User: What is the target, and where does the binder sit?

Advisor: It is a tetratricopeptide repeat protein from Escherichia coli, possibly a single domain. The binder, a nanobody, sits against a helical surface rich in tyrosines and aliphatic side chains.

User: Here is the target: MAQHSLACMYRDGEGVEVDDEQAFKWCQKSAEQGYAEAQYHLATMYIDGRGVDVDYQQVVYWLNLSADQKYSKA

And the starting nanobody, numbered sequentially rather than by an antibody scheme: EVQLVESGGGLVQAGGSLRLSCAASGSDYISLFQRWYRQAPGKQRELVASIISESFTDYVDSVKGRFTISRDNAENTLYLQMNSLKPEDTAVYYCWDLINSGEYRIYWGQGTQVTVSS

In silico complex, binder last:
Amino acid sequence: MAQHSLACMYRDGEGVEVDDEQAFKWCQKSAEQGYAEAQYHLATMYIDGRGVDVDYQQVVYWLNLSADQKYSKA
Amino acid sequence: EVQLVESGGGLVQAGGSLRLSCAASGSDYISLFQRWYRQAPGKQRELVASIISESFTDYVDSVKGRFTISRDNAENTLYLQMNSLKPEDTAVYYCWDLINSGEYRIYWGQGTQVTVSS
């Protein structure tokens, strides 16, 4: 939760300058802890090359993890 | 080769509705993640809506509650239902598809014009 909030702050420049590398770093940590929203956000960063090089295999990995959580809770 | 074809654009008065469609040619591929983007004159292309599967959707704030992204897997067609249209929605709308047809690639449609008059 806090790590995802830090990612959003750096992405959007909320109280800090926009920094895609920091946004990626915090988003990655949050996604690794299993937060579905962070996993989705991390996949979008790999799609857009924000803070990380574009990597479609990483996109697939994180999207599937995020989507599985949504379906499991339904 | 996969080809995305948008349709459903046009001229509509403010408050009106349009339904955009994006059909992919071919039958031997799997769409993993699909999006609609738009580009207004003089502006950068911006994300409008995203869908993973039939039930996991996301929207930019400016279209929430007015636009609905969906897809029909049997018809291999992505949709964008646009209600309560405003002049600021005027743009060329592009479909975007992450497709596995032996390898993962992003495909873009050529775009369809949506013009909303006041």

Advisor: All structures and binding effects here are computed estimates, untested by experiment. Each design is built on the running best and compared with it.

User: Is Ser53Thr, in the binder's CDR2 loop, likely to make it stickier?

Advisor: No, likely unchanged. Serine rests against target Tyr71, while threonine finds no stable partner, so that contact seems dispensable.

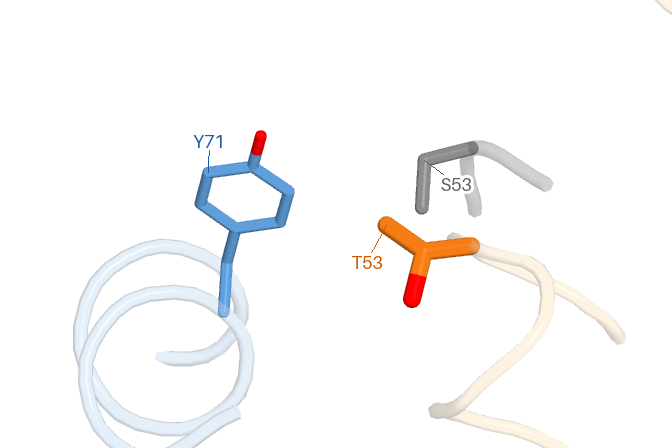
Ser53Thr near target Tyr71, with the old side chain gray, the new one orange and target residues blue. Each close-up shows one of several predicted models, with close polar atoms joined by dashes; some don't hold up in repeat predictions, and the text doesn't count them.

User: Is predicted binding lower or higher after Ser53Val + Glu54Val?

Advisor: Essentially the same. Val53 keeps the contact with target Tyr71, and Val54 loses glutamate's glancing touch on it. Extra hydrophobicity here apparently buys little.

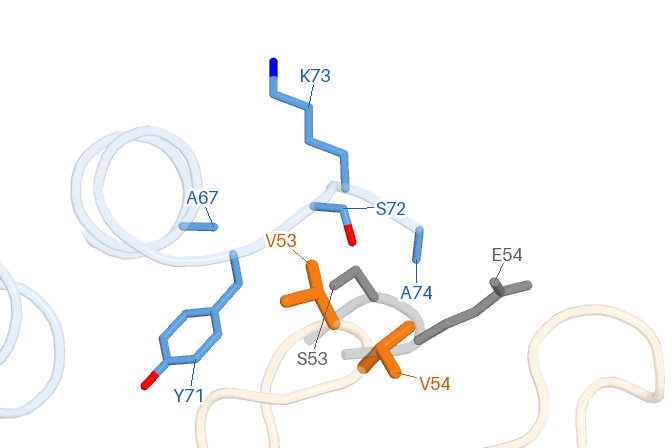
Ser53Val + Glu54Val near target Ala67, Tyr71 and Lys73.

User: What would you anticipate from Phe56Tyr + Ile106Phe?

Advisor: A predicted decline. Binder Phe56 in CDR2 lies against target Tyr40, Ser66, Ala67 and Lys70, and Ile106 in CDR3 against target Tyr56. The variant has no reliable pose, so either enlargement could be responsible.

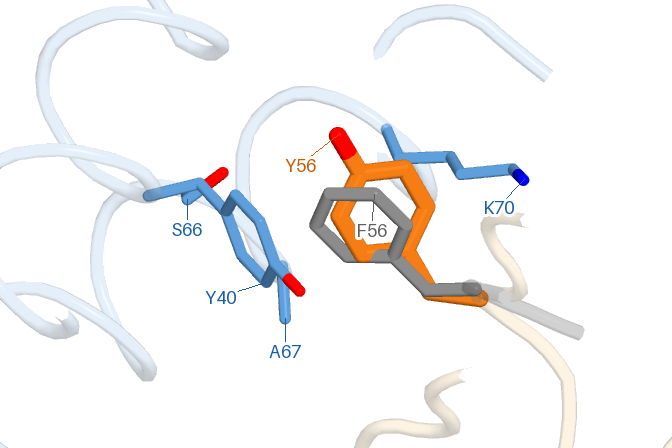
Phe56Tyr near target Tyr40, Ser66, Ala67 and Lys70.

User: Your call on Phe33Val + Ser53Ala: keep, cut or indifferent?

Advisor: Indifferent; modeled binding is flat. In CDR1, Phe33 spans target Tyr40, Ile47 and Leu63, whereas valine reaches only Ile47. Ala53 leaves target Tyr71, and binder Asp58 leaves Tyr40. A new hydrogen bond from binder Ser55 to target Lys70 may compensate.

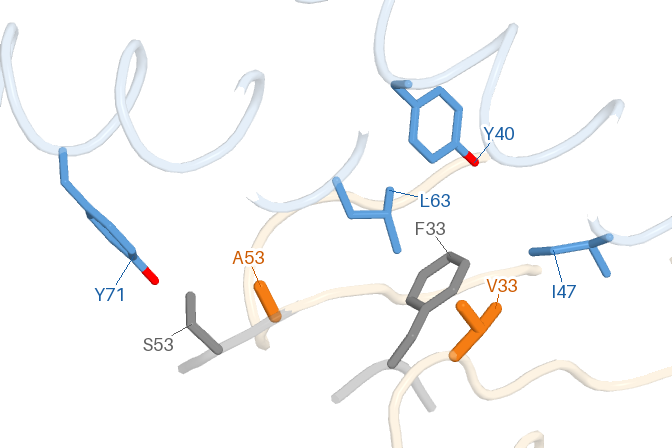
Phe33Val + Ser53Ala near target Tyr40, Ile47, Leu63 and Tyr71.

User: Does Asp58Tyr leave binding intact?

Advisor: No, it is predicted to impair it. This CDR2 aspartate sits against target Tyr40. A bulky ring may not fit there, though the variant's placement is too uncertain to tell.

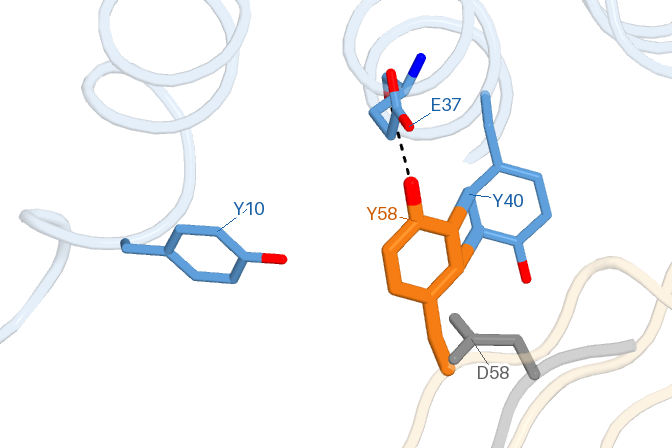
Asp58Tyr near target Tyr10, Glu37 and Tyr40.

User: Does Tyr104Leu weaken or strengthen the grip?

Advisor: Neither; the computed grip is about the same. Both side chains at this CDR3 position cover target Tyr56, Gln57 and Val60, suggesting the ring and hydroxyl are optional.

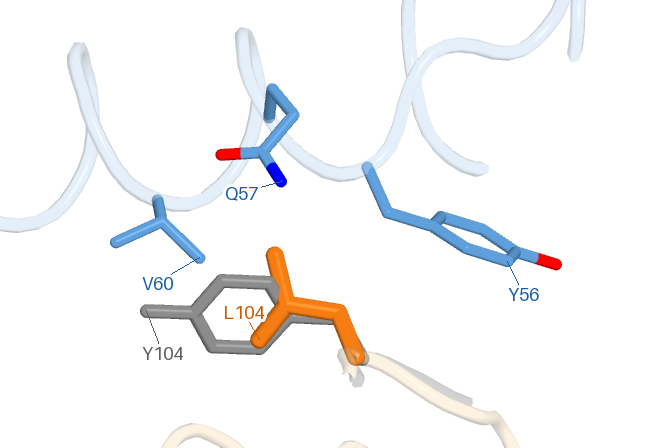
Tyr104Leu near target Tyr56, Gln57 and Val60.

User: Is Arg35Tyr likely to make the binder stickier?

Advisor: No, likely less sticky. Arg35 in CDR1 forms a salt bridge with target Asp48. No dependable pose emerges with tyrosine, plausibly because a neutral ring cannot supply that charge pairing.

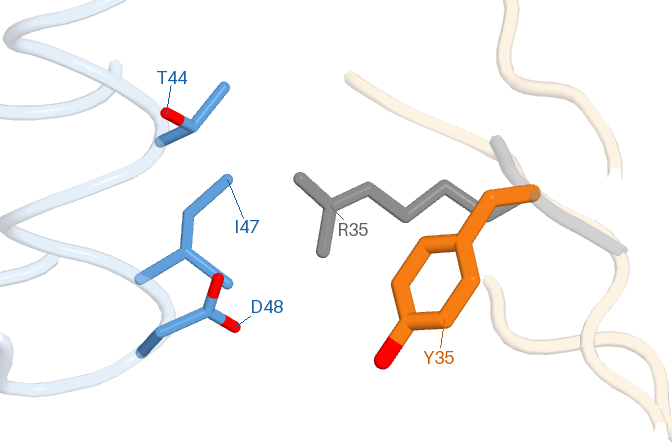
Arg35Tyr, laid onto the earlier design's pose, near target Thr44, Ile47 and Asp48.

User: Is binding lower or higher after Asp58Asn?

Advisor: Neither, by prediction. The similarly sized asparagine still meets target Tyr40, and binder Ser50 gains a hydrogen bond to that tyrosine. The negative charge seems unnecessary in this design.

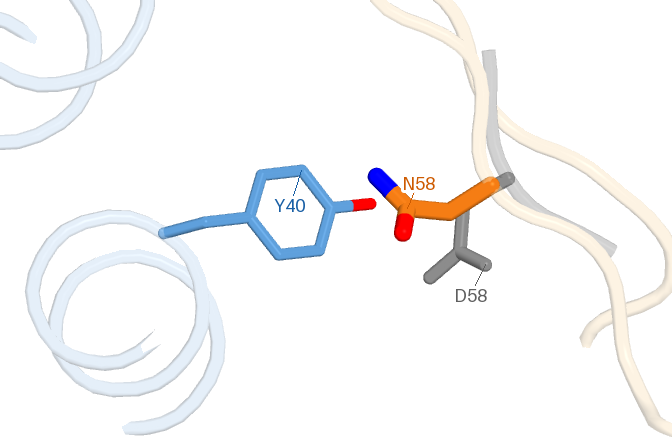
Asp58Asn near target Tyr40.

User: What would you expect from Ile52Leu + Ser53Thr?

Advisor: A predicted improvement, making this the running best. Ile52 in CDR2 contacts target Tyr40 and Leu63; leucine contacts Leu63 and Ala67. Position 53 trades target Tyr71 for a brush with Ala67. Since Ser53Thr alone changes little, leucine's shape may suit this nonpolar patch better, although it is not tried alone.

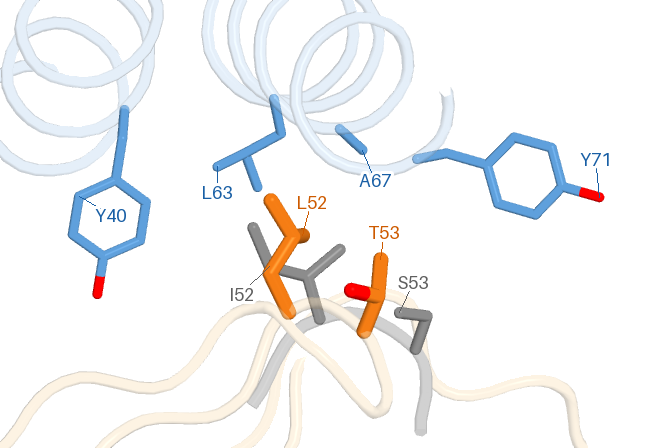
Ile52Leu + Ser53Thr near target Tyr40, Leu63, Ala67 and Tyr71.

User: Keep, cut or indifferent on Arg35Leu + Thr53Ile?

Advisor: Cut; predicted binding worsens sharply, with no trustworthy pose. Arg35 pairs with target Asp48, while Thr53 only grazes Ala67. Losing the charge is the likelier cause, as position 53 has tolerated several side chains.

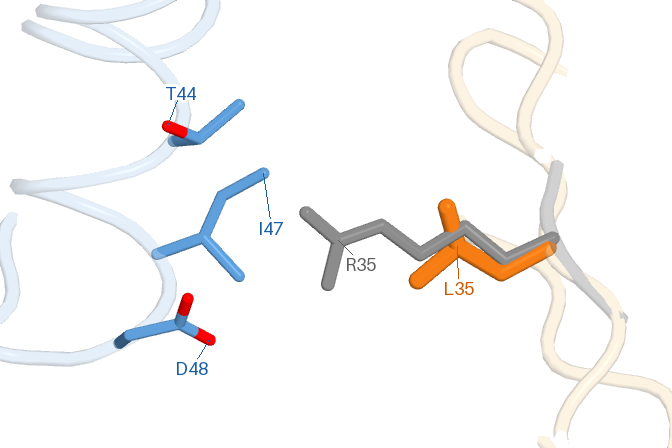
Arg35Leu, laid onto the earlier design's pose, near target Thr44, Ile47 and Asp48.

User: Does Leu32Ser leave binding intact?

Advisor: Yes, essentially untouched in the prediction. This CDR1 leucine leans on target Val60 and Leu63, and serine holds neither. Those contacts apparently contribute little.

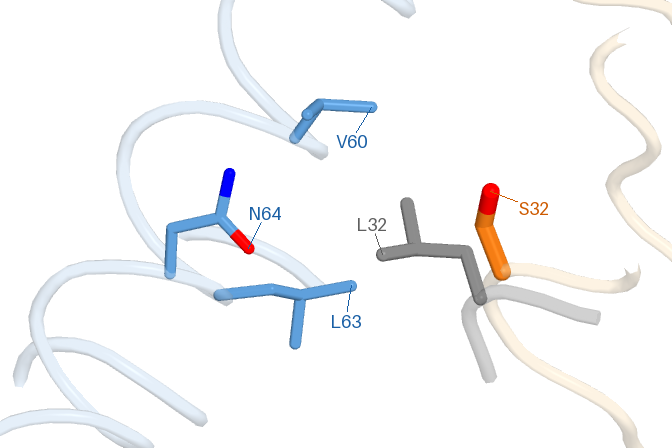
Leu32Ser near target Val60, Leu63 and Asn64.

User: Does Tyr29Phe + Tyr104Leu weaken or strengthen the grip?

Advisor: It strengthens the modeled grip and becomes the running best. Leu104 keeps tyrosine's contacts with target Tyr56 and Val60 and adds Gln57, while binder Leu32 loses Val60. Position 29 in CDR1 has no lasting contact either way. Tyr104Leu alone was neutral earlier, so the contacts do not readily explain the gain.

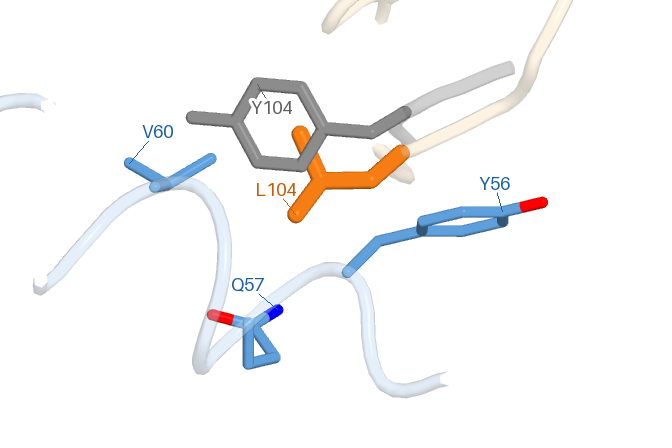
Tyr104Leu near target Tyr56, Gln57 and Val60.

User: Is Asp58Glu + Arg105Tyr likely to make the binder stickier?

Advisor: No, likely less sticky. In the running best, Asp58 forms a salt bridge with target Lys73. The longer glutamate loses it, touches target Tyr40 and approaches target Glu37, where like charges may repel. Position 105 in CDR3 has no stable contact before or after, but could still contribute.

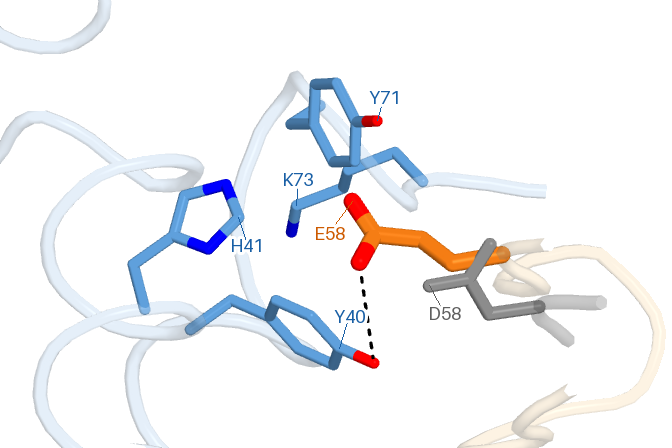
Asp58Glu near target Tyr40, His41, Tyr71 and Lys73.

User: Is predicted binding lower or higher after Leu98Phe?

Advisor: Higher, so this becomes the running best. Leucine in CDR3 reaches only target Tyr56; phenylalanine also reaches Ile47, Val59 and Val60, probably filling a hydrophobic hollow. Its neighbors adjust: binder Ile106 gains target Ile47, Arg35 loses it, and Phe33 shifts from Ile47 to Thr44.

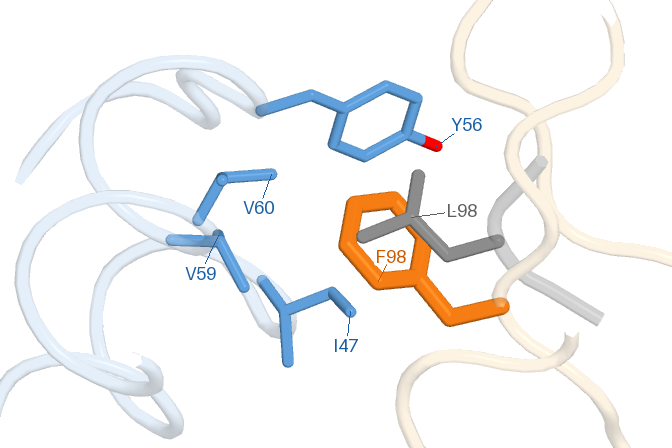
Leu98Phe near target Ile47, Tyr56, Val59 and Val60.

User: What would you anticipate from Arg35Leu + Ser50Arg?

Advisor: A steep predicted decline. Leucine cannot form the bridge to target Asp48, and a long arginine replaces a CDR2 serine that just skims target Tyr40. The pose is unresolved, but the new arginine evidently does not stand in for the old.

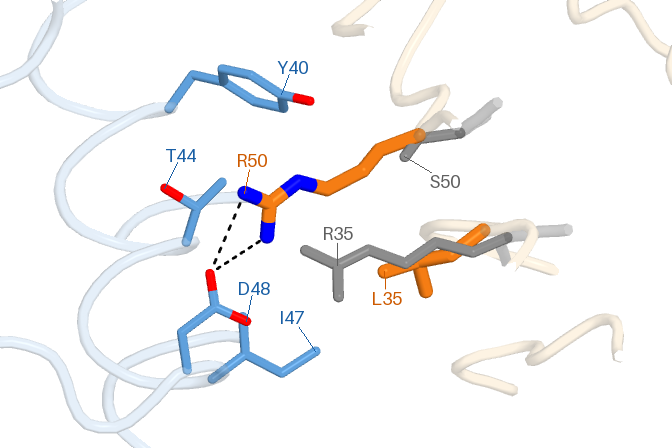
Arg35Leu + Ser50Arg near target Tyr40, Thr44, Ile47 and Asp48.

User: Your call on Arg35Lys + Leu52Glu?

Advisor: Cut; computed binding is far worse. Lysine preserves the bridge to target Asp48. Glu52 keeps target Tyr40 and Leu63 but loses Ala67. Binder Phe33 trades Leu63 for Ile47, and Phe56 gains target Glu37. A charge against nonpolar surface is probably costly, though lysine may share the blame.

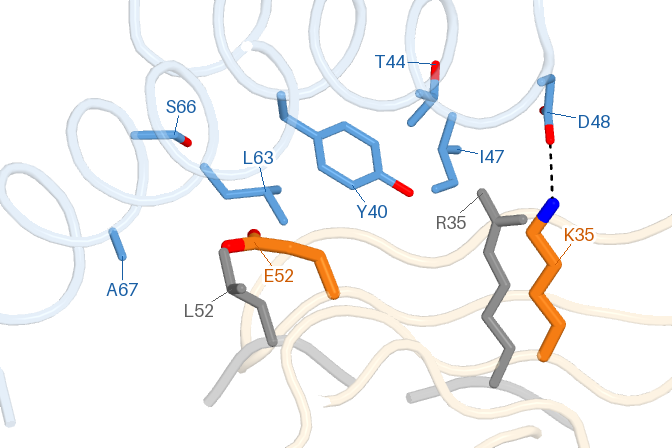
Arg35Lys + Leu52Glu near target Tyr40, Asp48, Leu63 and Ala67.

User: Does Phe33Met + Phe98Met leave binding intact?

Advisor: No, it is predicted to impair it badly, and no convincing pose remains. Phe33 covers target Tyr40, Thr44 and Leu63, and Phe98 the hollow beside target Tyr56. Flexible methionines may fill these spaces less well, but their effects cannot be separated.

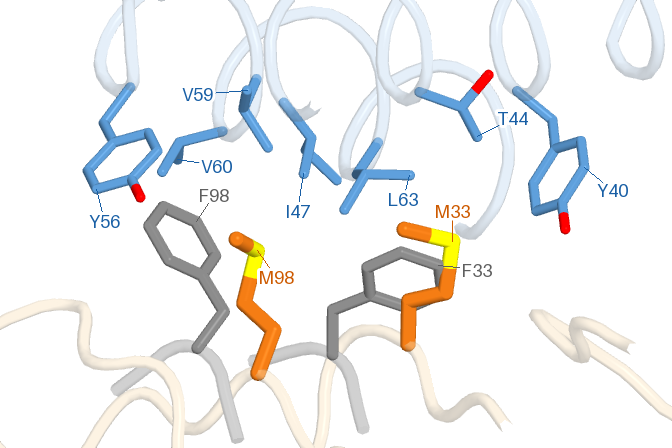
Phe33Met + Phe98Met near target Tyr40, Ile47, Tyr56, Val60 and Leu63.

User: Does Arg35Gln + Phe56Tyr weaken or strengthen the grip?

Advisor: It greatly weakens the predicted grip. Glutamine loses target Asp48. The binder's new tyrosine retains target Tyr40 and Lys70 and adds a hydrogen bond to Ser66. Binder Phe98 and Ile106 lose target Ile47, while Phe33 moves to it from Thr44. The new bond seemingly cannot offset the missing salt bridge and altered packing.

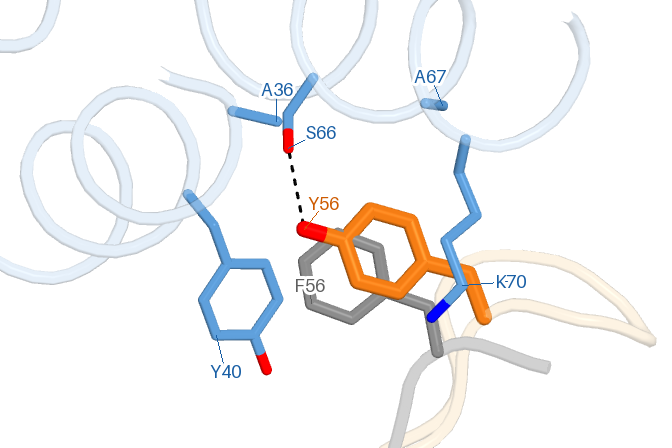
Phe56Tyr near target Tyr40, Ser66, Ala67 and Lys70.

User: Which design is best overall?

Advisor: The one carrying Tyr29Phe + Ile52Leu + Ser53Thr + Leu98Phe + Tyr104Leu. It is predicted to bind far better than the start, with moderate confidence in its interface.

Its sequence is: EVQLVESGGGLVQAGGSLRLSCAASGSDFISLFQRWYRQAPGKQRELVASILTESFTDYVDSVKGRFTISRDNAENTLYLQMNSLKPEDTAVYYCWDFINSGELRIYWGQGTQVTVSS

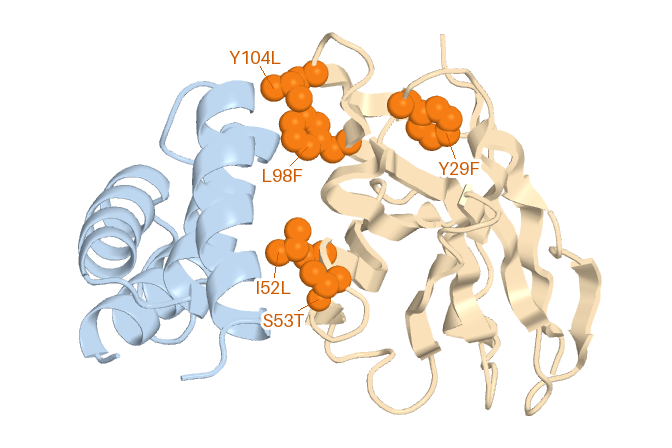
The final complex, with the target pale blue, the binder pale orange and side chains differing from the start as orange spheres.

User: What does this target want from a binder?

Advisor: The predictions favor hydrophobic packing anchored by a salt bridge from binder Arg35 to target Asp48. Every design replacing that arginine fares worse, though only Arg35Tyr tests it alone.

One patch, target Ile47, Tyr56, Val59 and Val60, favors phenylalanine at binder position 98, the clearest single gain, supported by Trp96, Leu104 and Ile106. The other, around target Tyr40, Leu63, Ala67 and Lys70, takes nonpolar side chains: binder Leu52, Phe33 and Phe56, although valine at 33 is tolerated in one pairing. Positions 32 and 53 appear permissive, and 58 suits the compact aspartate or asparagine.

The predictions argue against removing the charge at 35 or putting tyrosine at 58. Less certainly, because these replacements come in pairs, they disfavor glutamate at 52 or 58, tyrosine at 56, and methionines at both 33 and 98.